# Changing a nanobody against ribosomal protein uL14

The target is large ribosomal subunit protein uL14 from Ehrlichia chaffeensis: MIQKNTLLDVADNSGARKVLCIGLLNGKKSASVGDVIVVSTKLITPRGKVSKGKVYKAVIVRVKKAVRRLDGSVIKFSSNAVVLINDQGDPLGTRVFGPIKKLPFGLFSKVMSLAVEVL

The starting nanobody, numbered sequentially: EVQLVESGGGLVQAGGSLRLFCAASGFTFEDSFIAWLRQAPGKRREWVATIFTNGITVYADSVKDRFTISRDNAKNTVSLQMNSLKPEDTAIYFCARAKDESDWDTVEGFDYWGQGTQVTVSS

A model of the two together, with the target as the first chain:
């Protein structure tokens, strides 16, 4: 479960490496895979598409806590990770690194298309 | 000196609309999180909405889909469009600047406040 002040990895090539969850949308107190959160950048690479200490939207693509899928199986990841997105839900970067959890149908299709493996 | 000045309050009938404005000066406006909070008679001040530096917005559940916060960095202003107003929305509305990124949805998270503008919604 992702809460305000949770530090997350970034699973894209936007230039952000670590981000801090500074806000949850829609009155939620916690978030998981497929939720959009508000983040600030804490660690970046030089000359990337993002600036340090700036605010972005991000979709959660991996969580450490177990996630139950519709067929009853359970999946969990070794880290919590996000992909930075614009207001349209499209990724800011051009690549998504590592496996991601399948996101809700009709949403984030471009993010999923950039992932090598969707679980 | 940091200043926040609210305007646009008034009396409106239930179901009506009103737009509030906040004029800011004395700080780097484009780098600040700005919020609207409100205090109804006899109640504690409560958070209403926050706009972040890149225009991302977050709303309290009680006003979501009825209120819209926006900012104009060229004019150093924040506005709050309030639609479908209810008598429960009657309050003094304050514009406030967040201290930092960590606490922008509680009263304790704000270091500078305007004087407030009264909104009264009649039934």

All structures and binding changes here come from computer prediction, not from experiment.

1. What does I56L do, given that the binder's I56 in CDR2 rests on target V38, Y56 and K57? Predicted affinity is probably lower, so the starting design remains the baseline. Leucine trades target V38 for V55, and binder F33 and F52 leave target I22, which may outweigh new bonds to target K4.

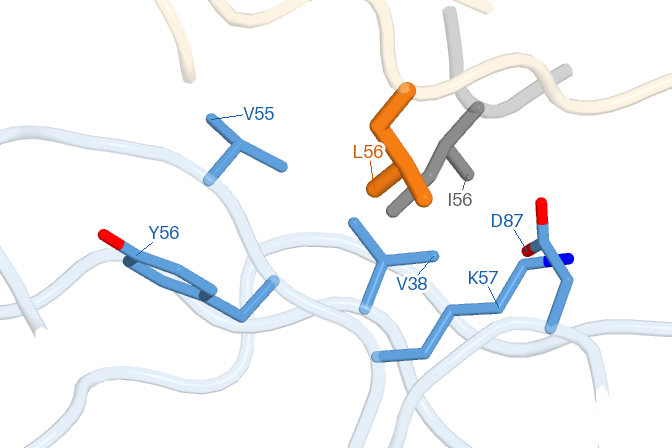
I56L beside target V38, V55, Y56 and K57, with the old side chain gray, the new one orange and target residues blue. Dashes in these pictures mark polar contacts in a single prediction; only those that persist from model to model count as bonds in the text.

2. How does S102Y fare in CDR3, where serine only grazes target K4 and N5? The modelled interaction gets much weaker. No reliable binding arrangement emerges, perhaps because the large, rigid ring does not fit here.

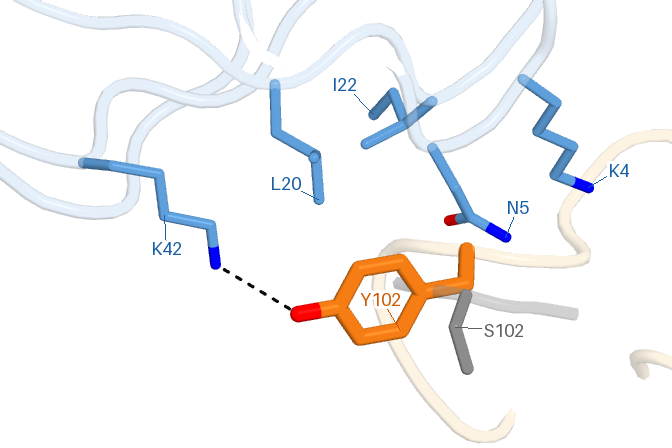
S102Y with target K4, N5, L20, I22 and K42.

3. What follows from W104Q, replacing a CDR3 tryptophan that lies against target K4, I22 and G23 and hydrogen-bonds to the I22 backbone? The change is predicted to be very harmful. The binder cannot be placed confidently. Glutamine can donate a hydrogen bond, but probably cannot replace the ring's broad packing surface.

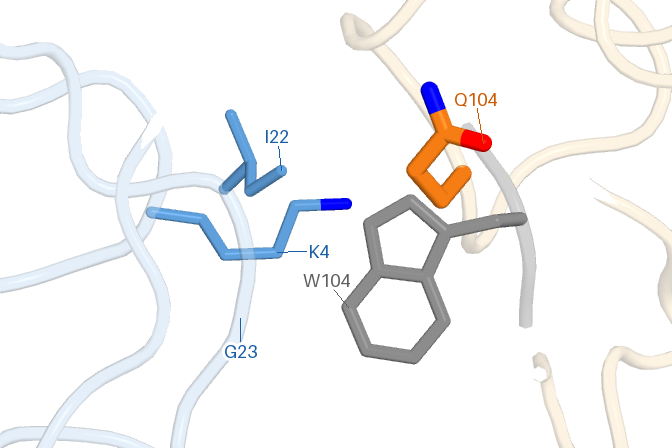
W104Q with target K4, I22 and G23.

4. What if I56Q puts an amide where isoleucine meets target V38, Y56 and K57? The predicted effect is strongly negative. The complex has no dependable structure, plausibly because a polar group sheds water at a cost this largely nonpolar patch cannot repay.

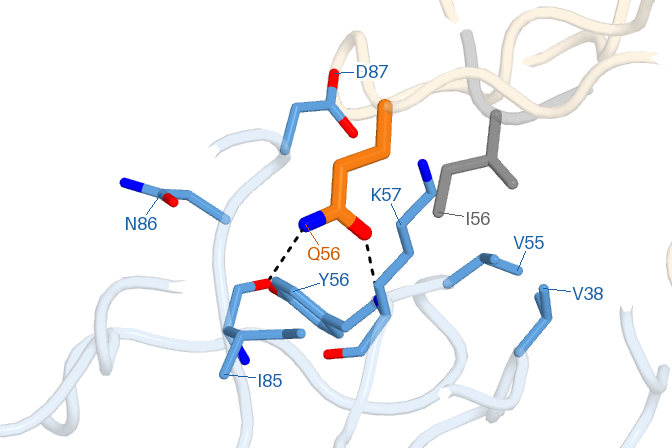
I56Q near target V38, V55, Y56 and K57.

5. What does S102L make of serine's faint contact with target K4 and N5? It is predicted to boost binding greatly, and this design becomes the baseline. Leucine sits against target N5 and I22, while its backbone hydrogen-bonds to target K4. A medium-sized hydrophobic side chain seems to cover surface that serine cannot reach, without tyrosine's bulk.

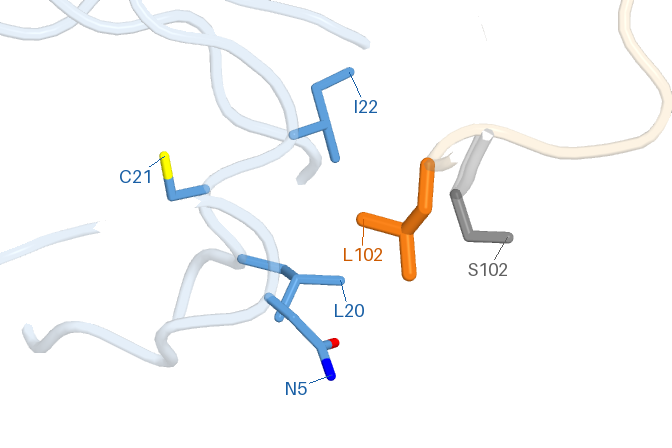
S102L with target N5, L20, C21 and I22.

6. How does I56W compare with an isoleucine that now touches target V38, V55, Y56 and K57? Predicted affinity is far lower. Tryptophan keeps target V38 and K57 and reaches L25, but gives up V55 and Y56, suggesting that it is too big to sit where isoleucine does.

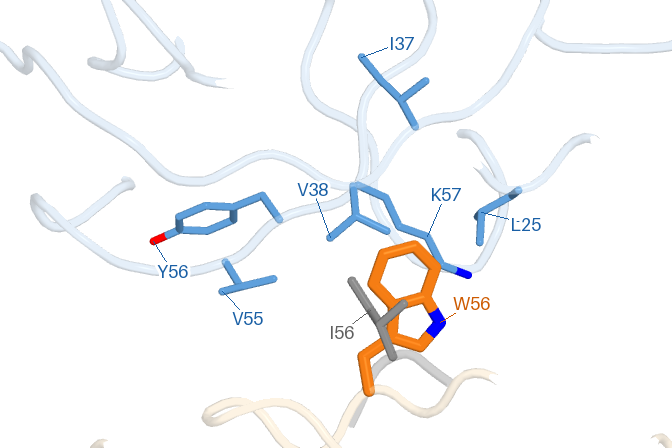
I56W among target L25, V38, V55, Y56 and K57.

7. What comes of D31Q+N54V+T57F+L102W? In CDR1, D31 brushes target K54; in CDR2, N54 touches target V55 and bonds to its backbone, while T57 has no lasting partner; in CDR3, L102 engages target K4, N5 and I22. The combination is predicted to diminish binding sharply. No convincing complex forms. Crowding at binder position 102 would echo the tyrosine result, but no single change can be blamed.

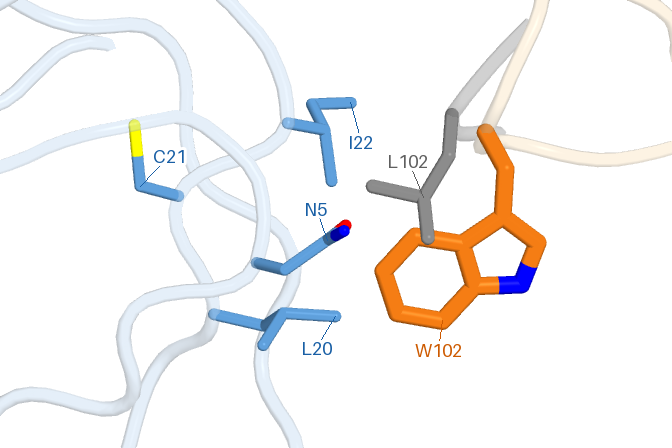
L102W with target N5, L20, C21 and I22.

8. Does T53A matter, when this CDR2 threonine only skims target V55? It is predicted to be harmless but brings no gain, so the baseline stands. Alanine has no persistent contact, and binder I56 and W104 lose some packing. Threonine apparently contributes little in this setting.

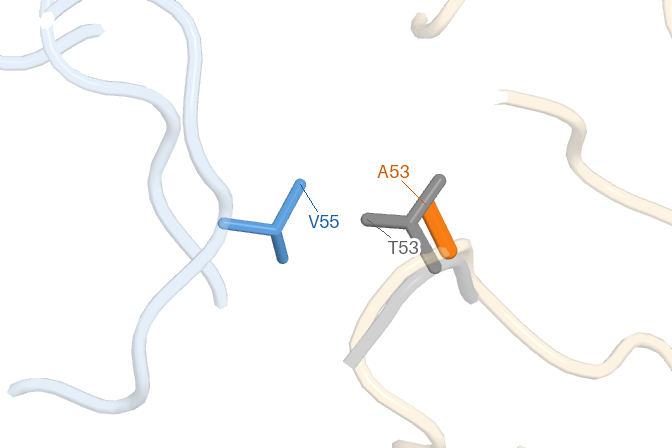
T53A beside target V55.

9. What happens when L102G removes the side chain resting on target N5 and I22? The modelled interaction gets far weaker. The backbone hydrogen bond to target K4 survives, and new contacts appear elsewhere, including a salt bridge from binder D103 to that lysine. These seemingly cannot replace leucine's packing, and glycine may also loosen the loop.

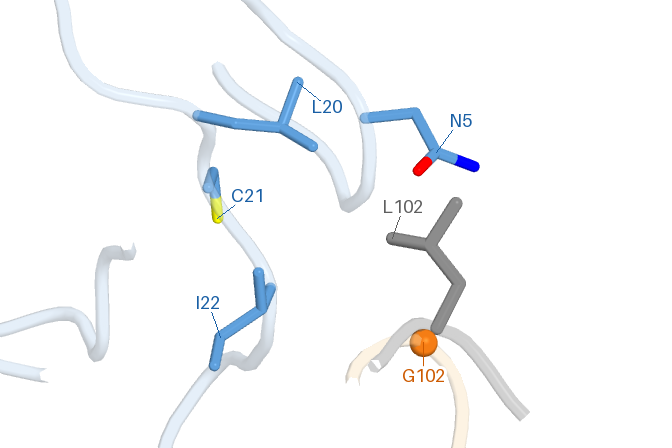
L102G with target N5, L20, C21 and I22.

10. What is the effect of G55D, at a CDR2 glycine with no regular target contact? The predicted effect is positive, making this design the baseline. Aspartate finds no steady partner either, but binder T53 gains a hydrogen bond to the backbone of target V55. The benefit may be indirect, through the shape of the loop.

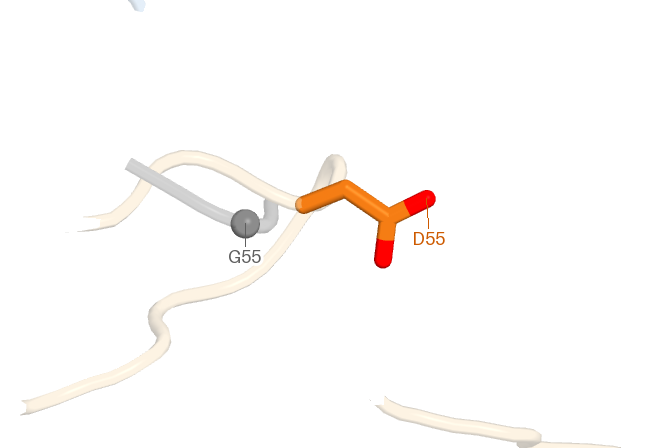
G55D, with no target residue near enough to draw.

11. How does this baseline respond to L102S, at the leucine touching target K4, N5 and I22? Predicted affinity is much lower. Serine retains only the backbone bond to target K4, while binder F33 and F52 lose target I22 and binder T53 loses its new bond. Reduced hydrophobic cover over target I22 is a likely cause.

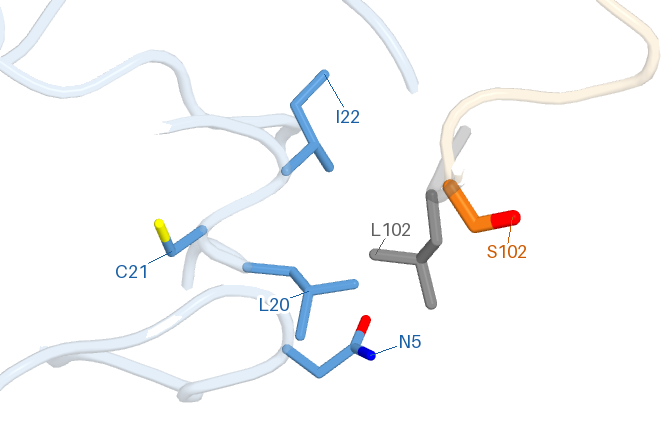
L102S with target N5, L20, C21 and I22.

12. What does W104N do where tryptophan covers target K4, I22 and G23 and bonds to the I22 backbone? It is predicted to diminish binding greatly. Asparagine preserves that hydrogen bond and adds one to target K4, yet the packing is gone. This points to the ring's surface as tryptophan's main contribution.

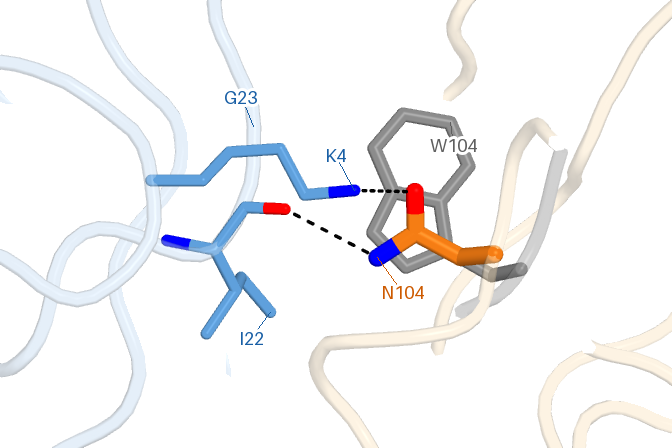
W104N with target K4, I22 and G23.

13. And W104D, which puts a negative charge in place of the same ring beside target K4, I22 and G23? The predicted effect is heavily negative. The binder's placement becomes uncertain. Although a lysine is nearby, aspartate offers neither a broad nonpolar face nor a side-chain hydrogen-bond donor, which probably explains the loss.

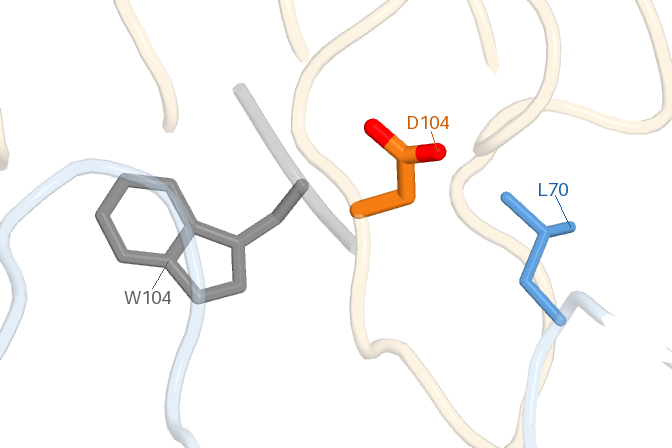
W104D, with the old binder overlaid on the new pose and target L70 drawn.

14. What results from T53N+N54A+I56L+F110M? Binder T53 and N54 both bond to the backbone of target V55, binder I56 meets target V38, V55, Y56 and K57, and F110 in CDR3 has no stable contact. Predicted affinity is about the same, and the baseline stays. Binder N53 bonds to target G53, K54 and V55, and joins A54 in lying against target K54. Binder L56 lacks the target V38 contact, and M110 has no partner. The gains may be cancelled by losing binder D31's salt bridge to target K54 and the aromatic packing of binder F33 and F52 against target I22.

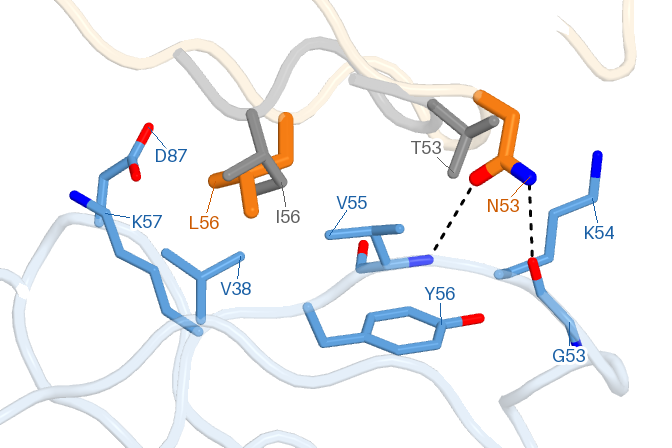
I56L and T53N with target V38, G53, K54, V55, Y56 and K57.

15. What if N54G removes the amide that hydrogen-bonds to the backbone of target V55? The modelled interaction gets slightly weaker. Glycine makes no lasting contact, so the small cost may reflect giving up an interaction with nothing in its place.

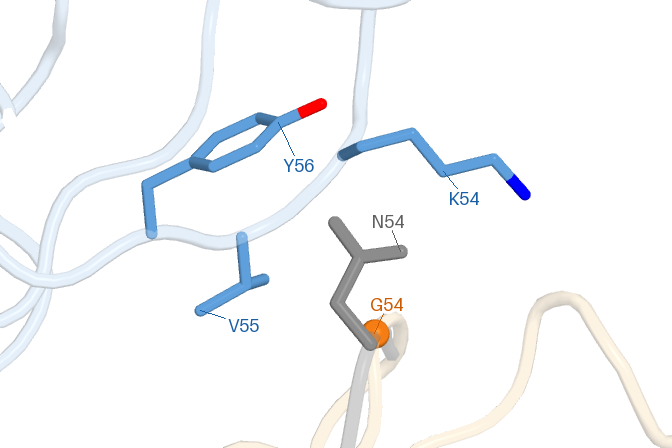
N54G with target K54, V55 and Y56.

16. Where does E30D+T53N+D55G+I56L lead? Binder E30 in CDR1 and D55 have no steady partners, T53 bonds to the backbone of target V55, and binder I56 rests on target V38, V55, Y56 and K57. The set is predicted to be mildly helpful and becomes the baseline, undoing G55D. Binder N53 bonds to the backbone of target G53, and target K54 now lies against binder N53 and N54, with D30 just in reach. Binder L56 holds only target Y56 and K57, binder G55 has no partner, and W104 leaves target K4. Closer contact around target K54 may account for the gain, though no change is isolated.

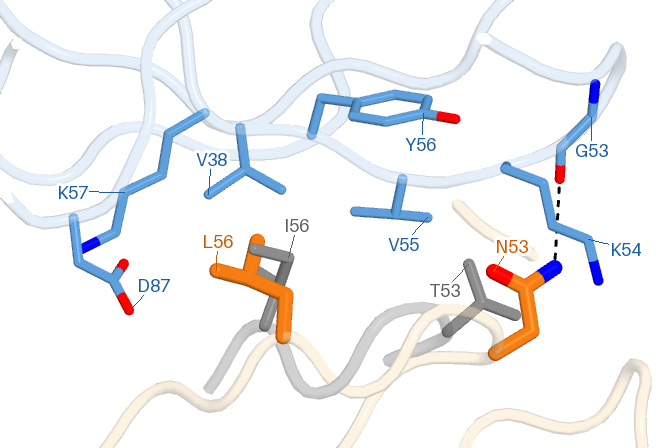
I56L and T53N near target V38, G53, K54, V55, Y56 and K57.

17. What does L102S do in this setting, where leucine still meets target K4, N5 and I22? It is predicted to be harmful. Serine keeps the backbone bond to target K4 and hydrogen-bonds to target N5, but neither it nor binder W104 packs against target I22, and binder D31 loses its salt bridge. A polar bond again seems a poor substitute for hydrophobic contact.

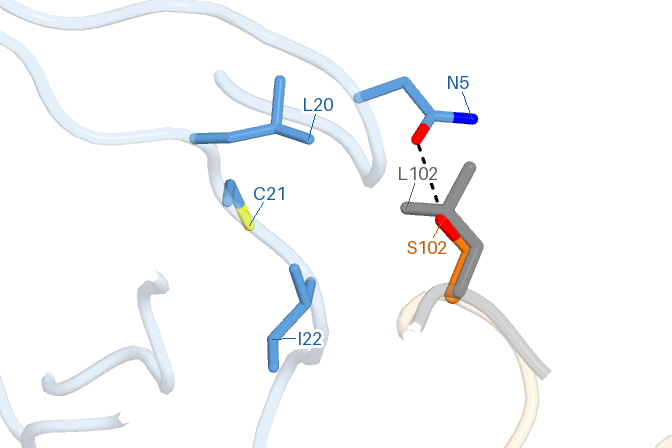
L102S beside target N5, L20, C21 and I22.

18. How does N53S+N54G+V58N+E101I turn out? In CDR2, N53 bonds to target G53, both asparagines touch target K54, and binder V58 meets target L25. In CDR3, E101 rests on target I22, hydrogen-bonds to S40 and pairs with K42. The modelled interaction gets much weaker. No trustworthy arrangement is found. Losing glutamate's charge pairing is a plausible cause, but it cannot be separated from the CDR2 changes.

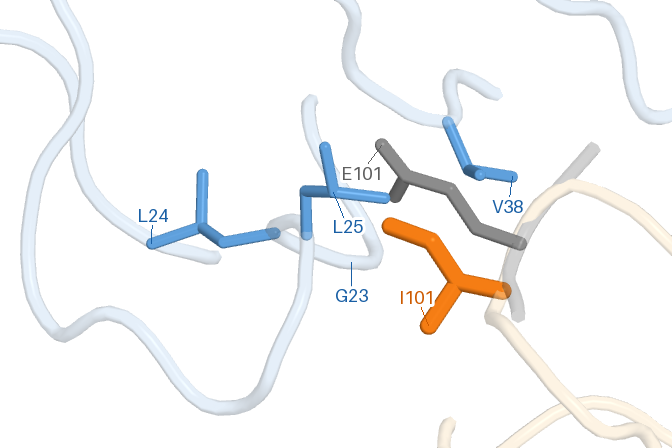
E101I, with the old binder overlaid on the new pose and target G23, L24, L25 and V38 drawn.

19. What about N54A, now that the asparagine simply leans on target K54? Predicted affinity is slightly higher, and the change is kept. Alanine maintains that contact, although binder F33 leaves target I22. The contacts do not explain the gain; possibly a methyl group suffices once the amide has no hydrogen bond to the target.

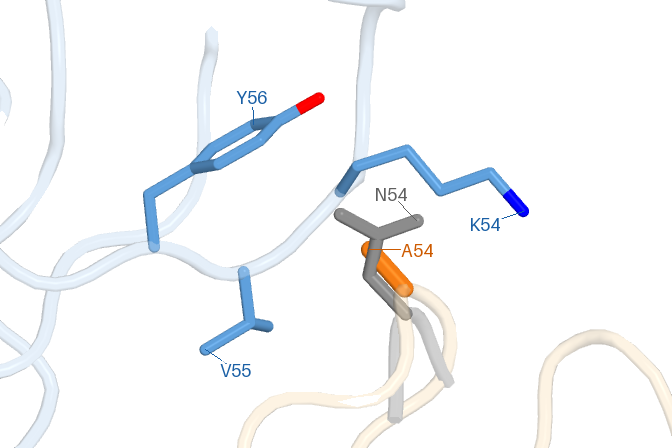
N54A with target K54, V55 and Y56.

Design 19 is the best overall, carrying E30D+T53N+N54A+I56L+S102L, with a confidently modelled interface and far higher predicted affinity than the start: EVQLVESGGGLVQAGGSLRLFCAASGFTFDDSFIAWLRQAPGKRREWVATIFNAGLTVYADSVKDRFTISRDNAKNTVSLQMNSLKPEDTAIYFCARAKDELDWDTVEGFDYWGQGTQVTVSS

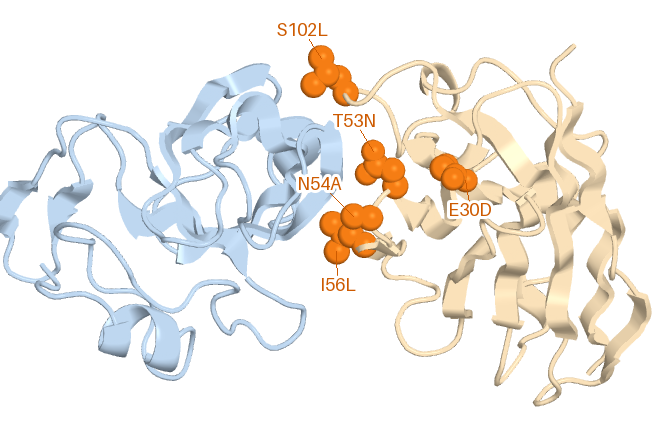
The final complex, with the target pale blue, the binder pale orange and side chains that differ from the start as orange spheres.

The predictions favor a binder whose CDR3 covers target I22 and its neighbours with well-fitted hydrophobic side chains: leucine at 102, reaching target N5, and tryptophan at 104, spanning target G23 and V38. Acidic residues flank them, with binder E101 meeting target S40 and K42, and binder D105 meeting target K4. In CDR1, D31 pairs with target K54. None of these acids is tested alone, and binder F33 and F52, both against target V55, are never varied.

In CDR2, the predictions favor a branched aliphatic residue at 56, against target V38, V55, Y56 and K57. Isoleucine is probably preferable on its own, while leucine is accepted alongside other changes. Binder N53 supplies hydrogen bonds to the target backbone, and alanine is enough beside it at 54. The changes to avoid are glycine, serine or a bulky aromatic at binder position 102, smaller polar or acidic residues at 104, and glutamine or tryptophan at 56.